Nanobody design against a glycoside hydrolase family 95-like protein from Paenibacillus chitinolyticus

The target is a glycoside hydrolase family 95-like protein from Paenibacillus chitinolyticus; the sequence used may be one domain of it.

Target sequence: MLLQSQEGMLDLLPALPSAWPSGRVKGLRARGGYEADLEWERGLLTAGRVAASAAGTLRIGYKLPFTACLDGKKAAGKSGFSEPCGLYVTDIEHEAHAVVEIRL

Starting nanobody, the first parent: QVQLVESGGGLVQAGGSLRLSCTASGRTDNNFILAWFRQAPGKERDRVSAIFLAGGLTWYHDSVKGRFTISRDNAKNTVYLQMNSLKPEDTAVYYCAAIKIDLWAGAENKVYWGQGTQVTVSS

The two are predicted to dock like this:
Amino acid sequence: MLLQSQEGMLDLLPALPSAWPSGRVKGLRARGGYEADLEWERGLLTAGRVAASAAGTLRIGYKLPFTACLDGKKAAGKSGFSEPCGLYVTDIEHEAHAVVEIRL
Amino acid sequence: QVQLVESGGGLVQAGGSLRLSCTASGRTDNNFILAWFRQAPGKERDRVSAIFLAGGLTWYHDSVKGRFTISRDNAKNTVYLQMNSLKPEDTAVYYCAAIKIDLWAGAENKVYWGQGTQVTVSS
């Protein structure tokens, strides 16, 4: 696995579940002007929302298949498994102030 | 860098109360979880309570639910643990921790620890 290939991907549920297996957060910030709201139960994501302040391409990864919906539209698509990352991944091109919702 | 200073520990009789404080210095933002852990003699350090700065969600270990309350004062960069109805089994060194969440793949959460404060509950 290349470290460079991992730096531009938002991981929807990092190692937090081992410590806190259920919870929710709002307003987690990530580099690039992103802000995430996440809910999880028993170590599994149940809802996700990512807001973007600037235009760009956001790569999203998760350990299970998911669908990303851009600004309420079903145009973002389904995730696909990435062997180098070991995660299901999708790339979302978006404008400033876009909202991406994660469906599982 | 984040530095944590705990205070408020001491000796108290069973049924009594104590309030622990943890003051953070350095940059803290919504990507932090502020937490209390404890370690009794001969035991492993265990989770007690946490507050997620993003959204203010609180979490409690089952053994302290209903007796302990975590809260924070943003103006003072301080998190508190109000401990009521204390029992001898609550005797431990209590540690404050700040956990920096990083959502980008390959990053590890950074954990900062305080020095610990002793709580002793006499029977």

Every structure and every binding outcome on this page was computed from predicted interfaces, and none has been measured. Residues are numbered sequentially along each chain, not by an antibody scheme.

Round 1 made the change F52Y, in CDR2 of the binder. Variant F52Y behaved as a badly compromised binder in the prediction, so the parent was kept. In the parent, F52 sat against the target's W20, V25 and W40, a largely nonpolar group. No reliable placement came back for Y52. Tyrosine keeps the aromatic ring but adds a polar hydroxyl, which may be unwelcome among these side chains.

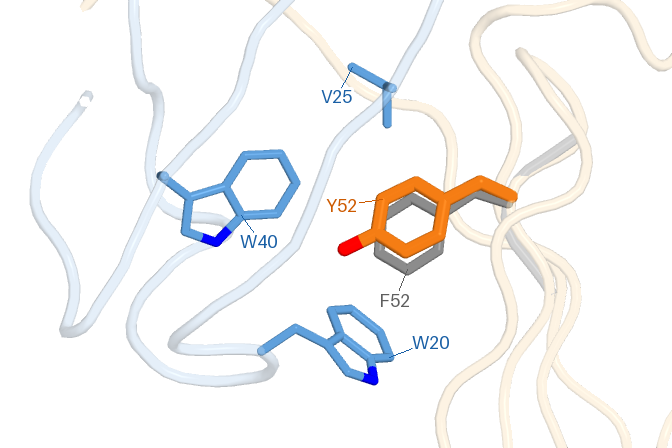
Close-up of F52Y laid onto the parent's pose, with the old side chain in gray, the new one in orange and the target's W20, V25 and W40 in blue. Each close-up shows one of several predicted models, with close polar atoms joined by dashes; the description keeps to bonds found in a majority of the models.

Round 2 made the change N31G, in CDR1. Under N31G, predicted affinity for the target went down, and the parent stayed in place. N31 had packed against the target's L28 and R29, and its side chain had hydrogen-bonded to the backbone of R29. Glycine has no side chain with which to do either, which probably accounts for the loss, although the model could not position G31 with confidence.

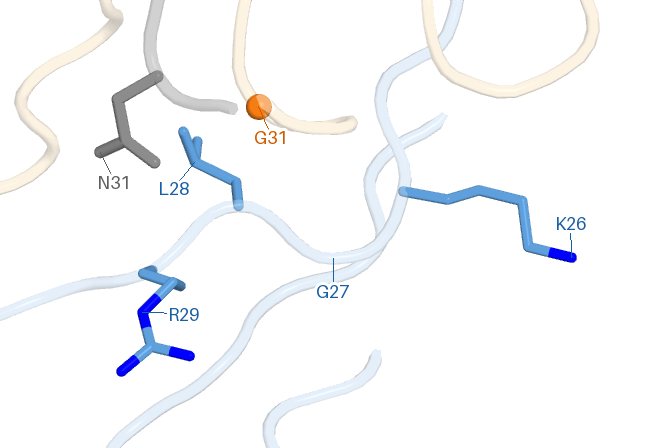
Close-up of N31G with the target's K26, G27, L28 and R29.

Round 3 returned to CDR2 with F52E. F52E appeared to impair binding to the target in the prediction, and it was not carried forward. The phenylalanine contacts with W20, V25 and W40 were again the ones at stake, and the pose of E52 was too uncertain to show what replaced them. A likely reason is that glutamate brings a negative charge to a mostly nonpolar patch that offers it no obvious partner.

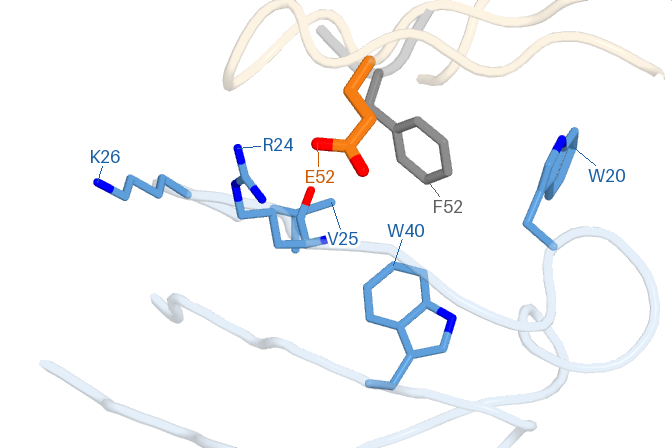
Close-up of F52E laid onto the parent's pose, with the target's W20, R24, V25, K26 and W40.

Round 4 made the change D102N, in CDR3. Variant D102N behaved as a binder about equivalent to the parent in the prediction, and the parent was retained. D102 had only grazed the target's P14, and N102 made no lasting contact at all. Nearby, the binder's L103 lost its packing on L10. Asparagine is close to aspartate in size but uncharged, so the negative charge here seems to matter little.

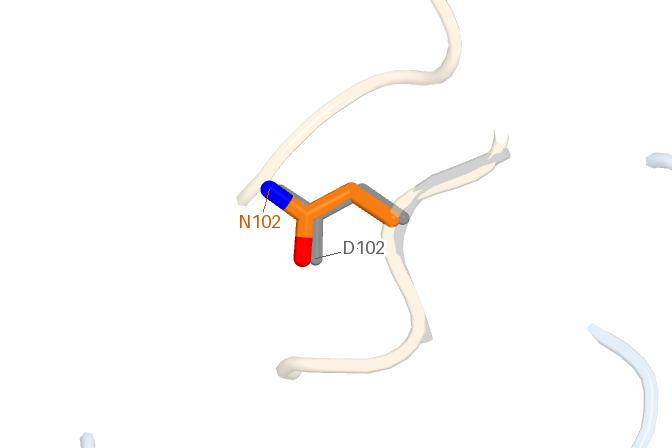
Close-up of D102N, where no target residue is close enough to be drawn.

Round 5 combined two changes, N31Y in CDR1 and I99F in CDR3. Under N31Y + I99F, predicted affinity for the target went down, and the pair was dropped. N31 had packed on L28 and R29 and bonded through its side chain to the R29 backbone, while I99 had packed on W20. Neither new residue was placed dependably. Both are larger than what they replaced, so crowding is possible, but the round cannot say which change did the harm.

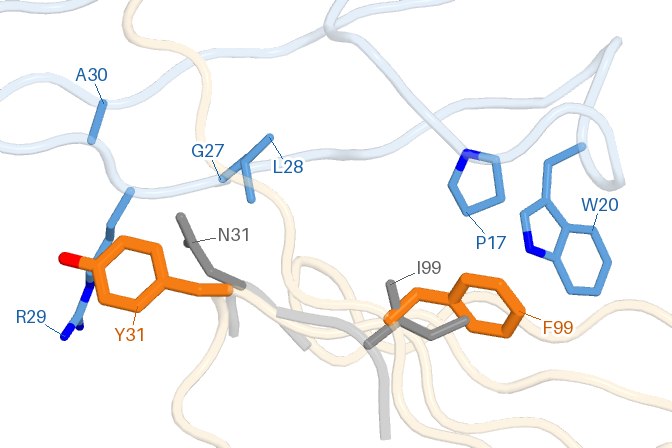
Close-up of N31Y + I99F with the target's P17, W20, G27, L28, R29 and A30.

Round 6 made the change I101T, in CDR3. I101T appeared to impair binding to the target severely in the prediction, and the parent was unchanged. I101 had packed on the target's L16 and L28, two nonpolar side chains. Threonine is smaller and more polar than isoleucine, so it probably offers them less, though the model settled on no dependable contacts for T101.

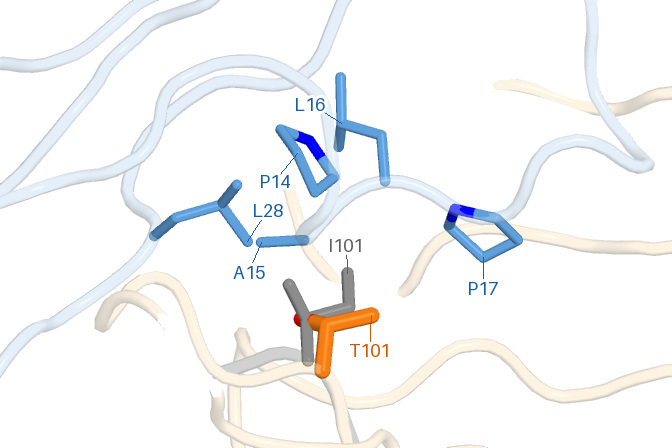
Close-up of I101T with the target's P14, A15, L16, P17 and L28.

Round 7 combined G55T in CDR2 with I101L in CDR3. Variant G55T + I101L behaved as a strongly compromised binder in the prediction, and the parent was kept. G55 had made only slight contact with K26, whereas I101 had packed on L16 and L28. Leucine is as nonpolar as isoleucine, so lost greasiness is not an explanation. Neither residue could be placed with confidence, and the two effects cannot be separated.

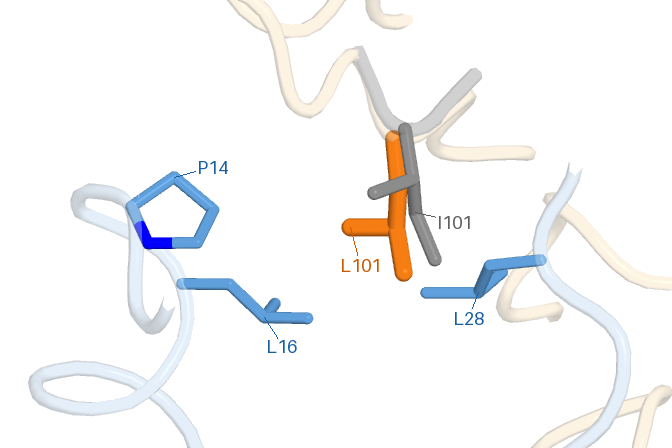
Close-up of I101L, one of the two changes in G55T + I101L, with the target's P14, L16 and L28.

Round 8 went back to CDR3 with D102L. Under D102L, predicted affinity for the target went down, so the change was not kept. D102 had done little more than brush P14, and L102 had no trustworthy position. With so little contact to lose, the interface does not explain the drop; one possibility is that a nonpolar side chain is poorly suited to a spot with no clear nonpolar partner.

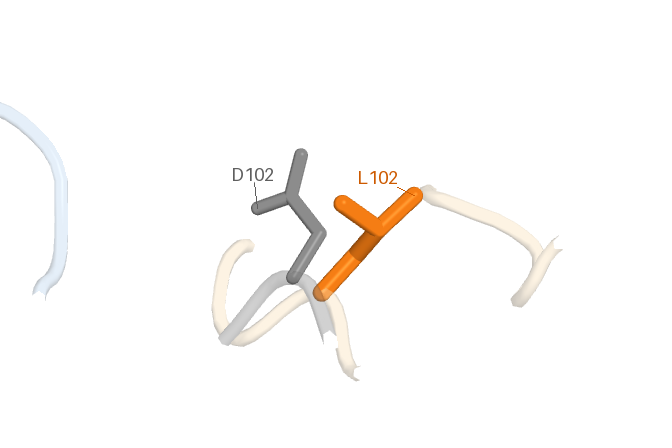
Close-up of D102L, where no target residue is close enough to be drawn.

Round 9 made the change A105P, in CDR3. A105P appeared to impair binding to the target in the prediction, and the parent stood. A105 had packed on the target's M9 and paired with it, backbone to backbone, through a hydrogen bond. Proline has a more restricted backbone with less capacity for hydrogen bonding, so that pairing may have suffered, but the position of P105 was left unresolved.

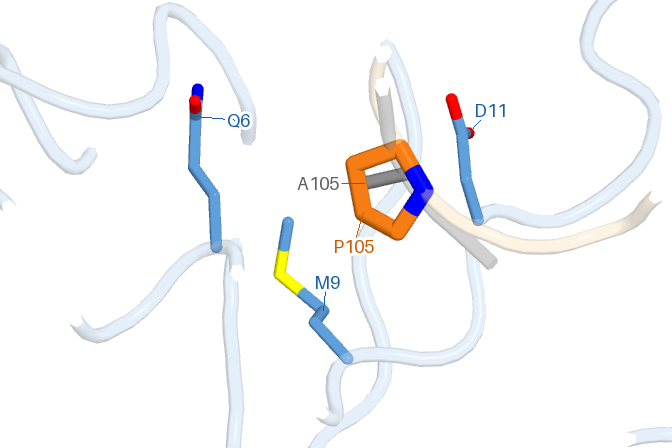
Close-up of A105P with the target's Q6, M9 and D11.

Round 10 made the change F52L, in CDR2. Variant F52L behaved as an improved binder in the prediction and became the new parent. L52 kept the contacts with W20 and V25 and gave up the one with W40. The whole pose shifted: the side chain of N30 now bonded to the backbone of K26, the backbone of T58 bonded to W20, and L57 moved from G23 onto W20. In exchange, R47 lost its packing on A19 and its side-chain bond to the A19 backbone. Leucine is nonpolar and smaller than phenylalanine, which may have let the binder settle differently.

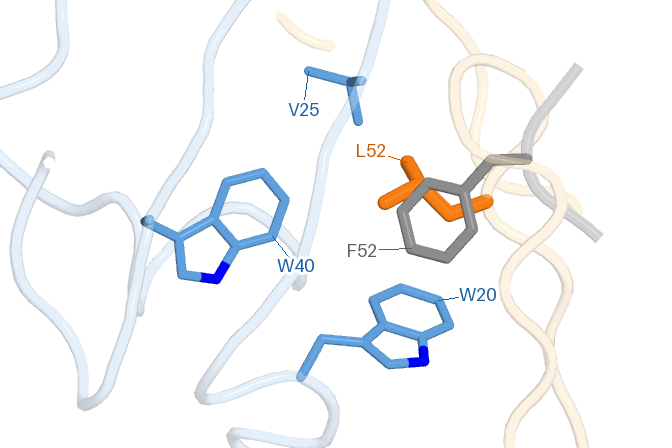
Close-up of F52L with the target's W20, V25 and W40.

Round 11 made the change D102H, in CDR3. Under D102H, predicted affinity for the target went down, and the F52L parent was kept. In this parent D102 had no steady contact with the target, and H102 managed only a faint touch on P14. The contacts give no reason for the loss. They do show that a slight new touch is not enough to count as a gain.

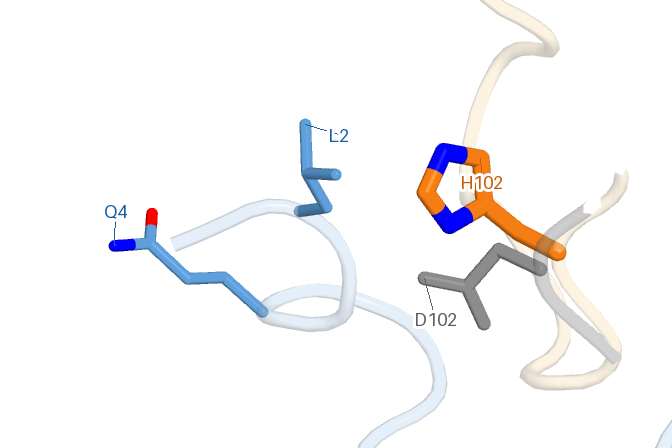
Close-up of D102H with the target's L2 and Q4.

Round 12 made the change G106I, in CDR3. G106I appeared to impair binding to the target in the prediction, and it was set aside. G106 had made no steady contact, while I106 gained a hydrogen bond from its backbone to Q4 and packed on E7. The binder's D102 also formed a salt bridge with the target's R31. These additions do not explain a worse result; the much greater bulk of isoleucine may have cost something that the contacts do not show.

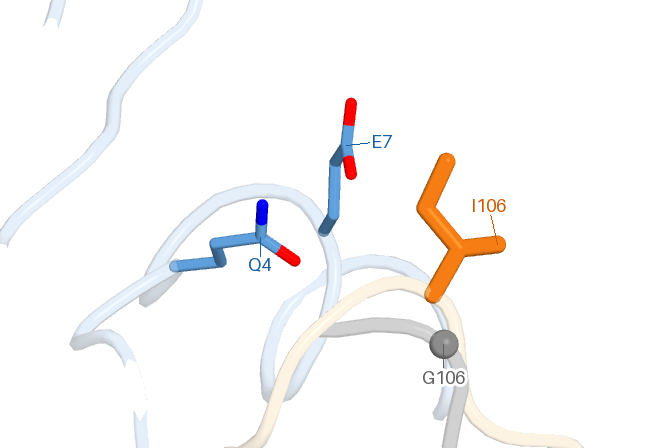
Close-up of G106I with the target's Q4 and E7.

Round 13 combined I33R in CDR1 with N109R in CDR3. Variant I33R + N109R behaved as a severely compromised binder in the prediction, leaving the parent as it was. I33 had packed on the target's L13 and W20, and N109 had made marginal contact with P14. Neither arginine was confidently located. A positive charge in place of I33 would sit poorly beside L13 and W20, which is a plausible cause, but N109R was not tested apart from it.

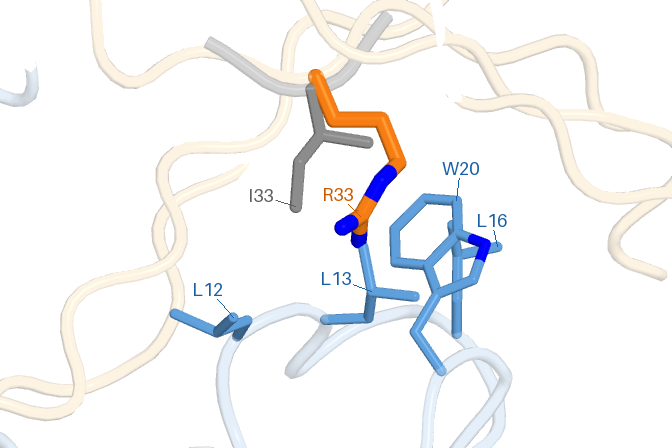
Close-up of I33R, one of the two changes in I33R + N109R, laid onto the parent's pose with the target's L12, L13, L16 and W20.

Round 14 combined two neighbors in CDR2, T58M and W59Y. Under T58M + W59Y, predicted affinity for the target fell sharply, and neither change was carried forward. T58 had bonded through its backbone to W20, and W59 had packed on A19 and W20. No firm contacts emerged for the replacements. Tyrosine is smaller and more polar than tryptophan, so it may cover W20 less well, though the share owed to each change is unknown.

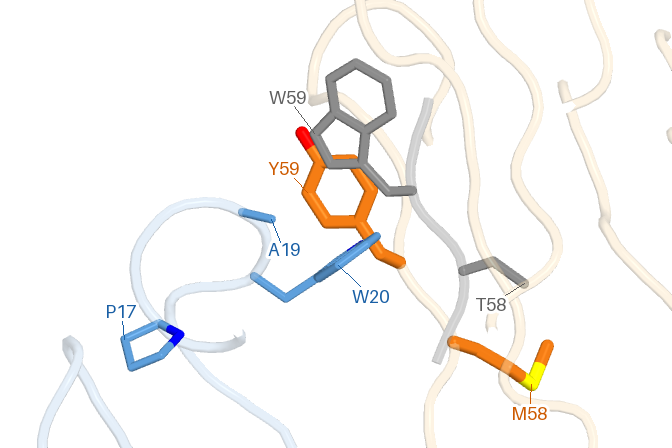
Close-up of T58M + W59Y with the target's P17, A19 and W20.

Round 15 made the change A105R, in CDR3. A105R appeared to improve binding to the target in the prediction, and it joined F52L in the new parent. In the previous parent A105 had packed only on L2. R105 packed on M9 and L87, bonded backbone to backbone with M9, and reached the backbone of C85 with its side chain. The long, polar-tipped arginine can pack and hydrogen-bond at once, which probably helped.

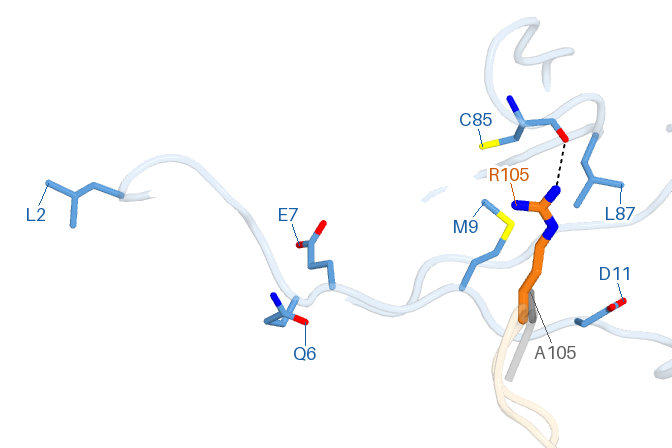
Close-up of A105R with the target's L2, Q6, E7, M9, D11, C85 and L87.

Round 16 combined T28I in CDR1 with V111T in CDR3. Variant T28I + V111T behaved as an improved binder in the prediction, and both changes were carried into the parent. Neither position had steady contact with the target before or after. The interface therefore does not explain the gain, and there is no way to tell whether one change or both produced it.

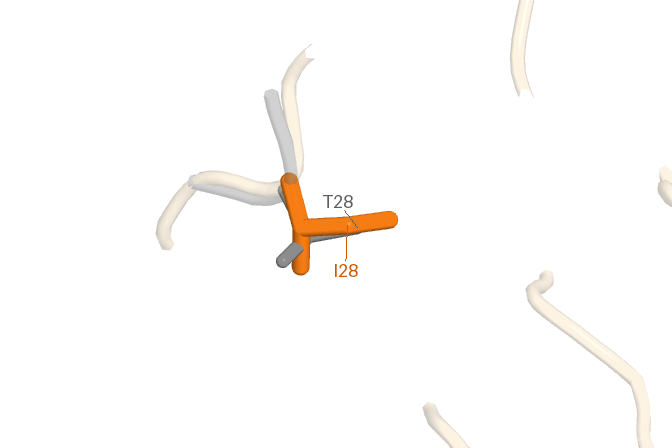
Close-up of T28I, one of the two changes in T28I + V111T, where no target residue is close enough to be drawn.

Round 17 combined L57Q in CDR2 with W104N in CDR3. Under L57Q + W104N, predicted affinity for the target dropped steeply, and the parent was kept. L57 had packed on W20 and W40, while Q57 made only weak contact with W20, S22, G23 and R24. W104 had covered G8, M9, L10, A30, R31, Y34 and L58. N104 kept the side-chain bond to the R31 backbone but packed on R31 alone. I101 regained packing on L28, which did not make up for the rest. Losing so much nonpolar surface is the likely cause, with the blame shared between the two positions.

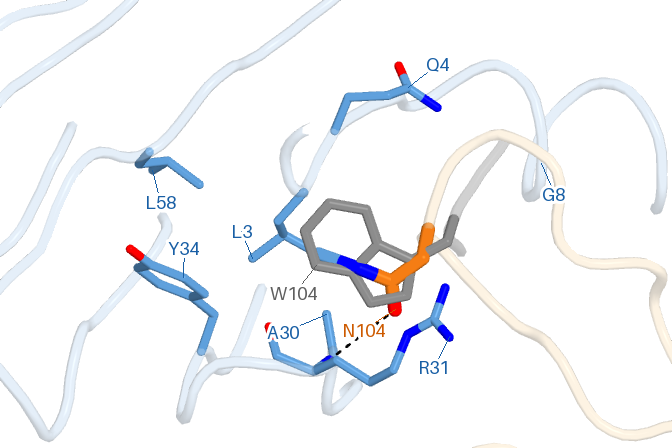
Close-up of W104N, one of the two changes in L57Q + W104N, with the target's L3, Q4, G8, A30, R31, Y34 and L58.

Round 18 made the change E108K, in CDR3. E108K appeared to have no real effect on binding to the target in the prediction, and the parent was retained. Neither E108 nor K108 made steady contact with the target. Reversing the charge at a position this detached would be expected to change little.

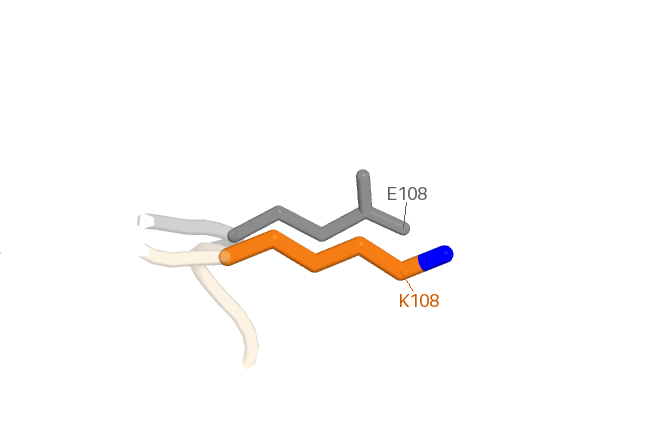
Close-up of E108K, where no target residue is close enough to be drawn.

The best design overall was the round 16 parent, which carries F52L + A105R + T28I + V111T. It was predicted to bind far better than the starting nanobody, with moderate confidence in its interface.

Final nanobody: QVQLVESGGGLVQAGGSLRLSCTASGRIDNNFILAWFRQAPGKERDRVSAILLAGGLTWYHDSVKGRFTISRDNAKNTVYLQMNSLKPEDTAVYYCAAIKIDLWRGAENKTYWGQGTQVTVSS

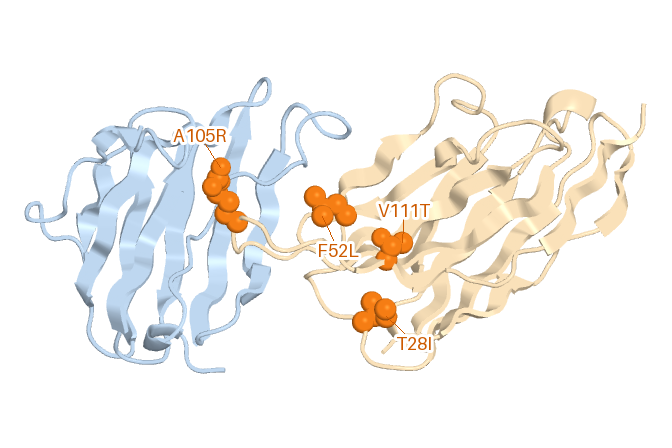
The whole final complex, with the target in pale blue, the binder in pale orange and the side chains that differ from the start shown as orange spheres.

The predictions favor a binder that covers the target's W20 with nonpolar side chains. In the final model I33, A50, L52, L57 and W59 all pack there. Position 52 is the best tested: leucine did better than phenylalanine, while tyrosine and glutamate did worse than phenylalanine, so a nonpolar residue of moderate size looks best. Arginine at 33, glutamine at 57 and tyrosine at 59 each appeared only in pairs that failed badly in the prediction, so they are best avoided, with some doubt about each.

A second anchor is W104, whose broad packing from G8 to L58 calls for a large aromatic side chain; asparagine there was tested only alongside L57Q. Next to it, position 105 favored arginine, which reaches M9, L87 and the C85 backbone, and disfavored proline. N31 is worth keeping for its side-chain bond to R29, since glycine was predicted to be worse, as was tyrosine when paired with I99F. A54 and L103 also hold the final interface, through backbone bonds to K26 and D11 and packing on nonpolar neighbors, but neither was varied.

Some positions matter in ways the contacts do not show. I101 has no listed contact in the final model, yet threonine there was strongly disfavored in the starting design, so isoleucine is the safer choice. At 102, asparagine was tolerated but leucine and histidine were not, and isoleucine in place of G106 was unfavorable despite new contacts. T28I + V111T helped only as a pair, for reasons that remain open. The predictions therefore favor protecting the nonpolar core first, and not treating an added contact as proof of a better binder.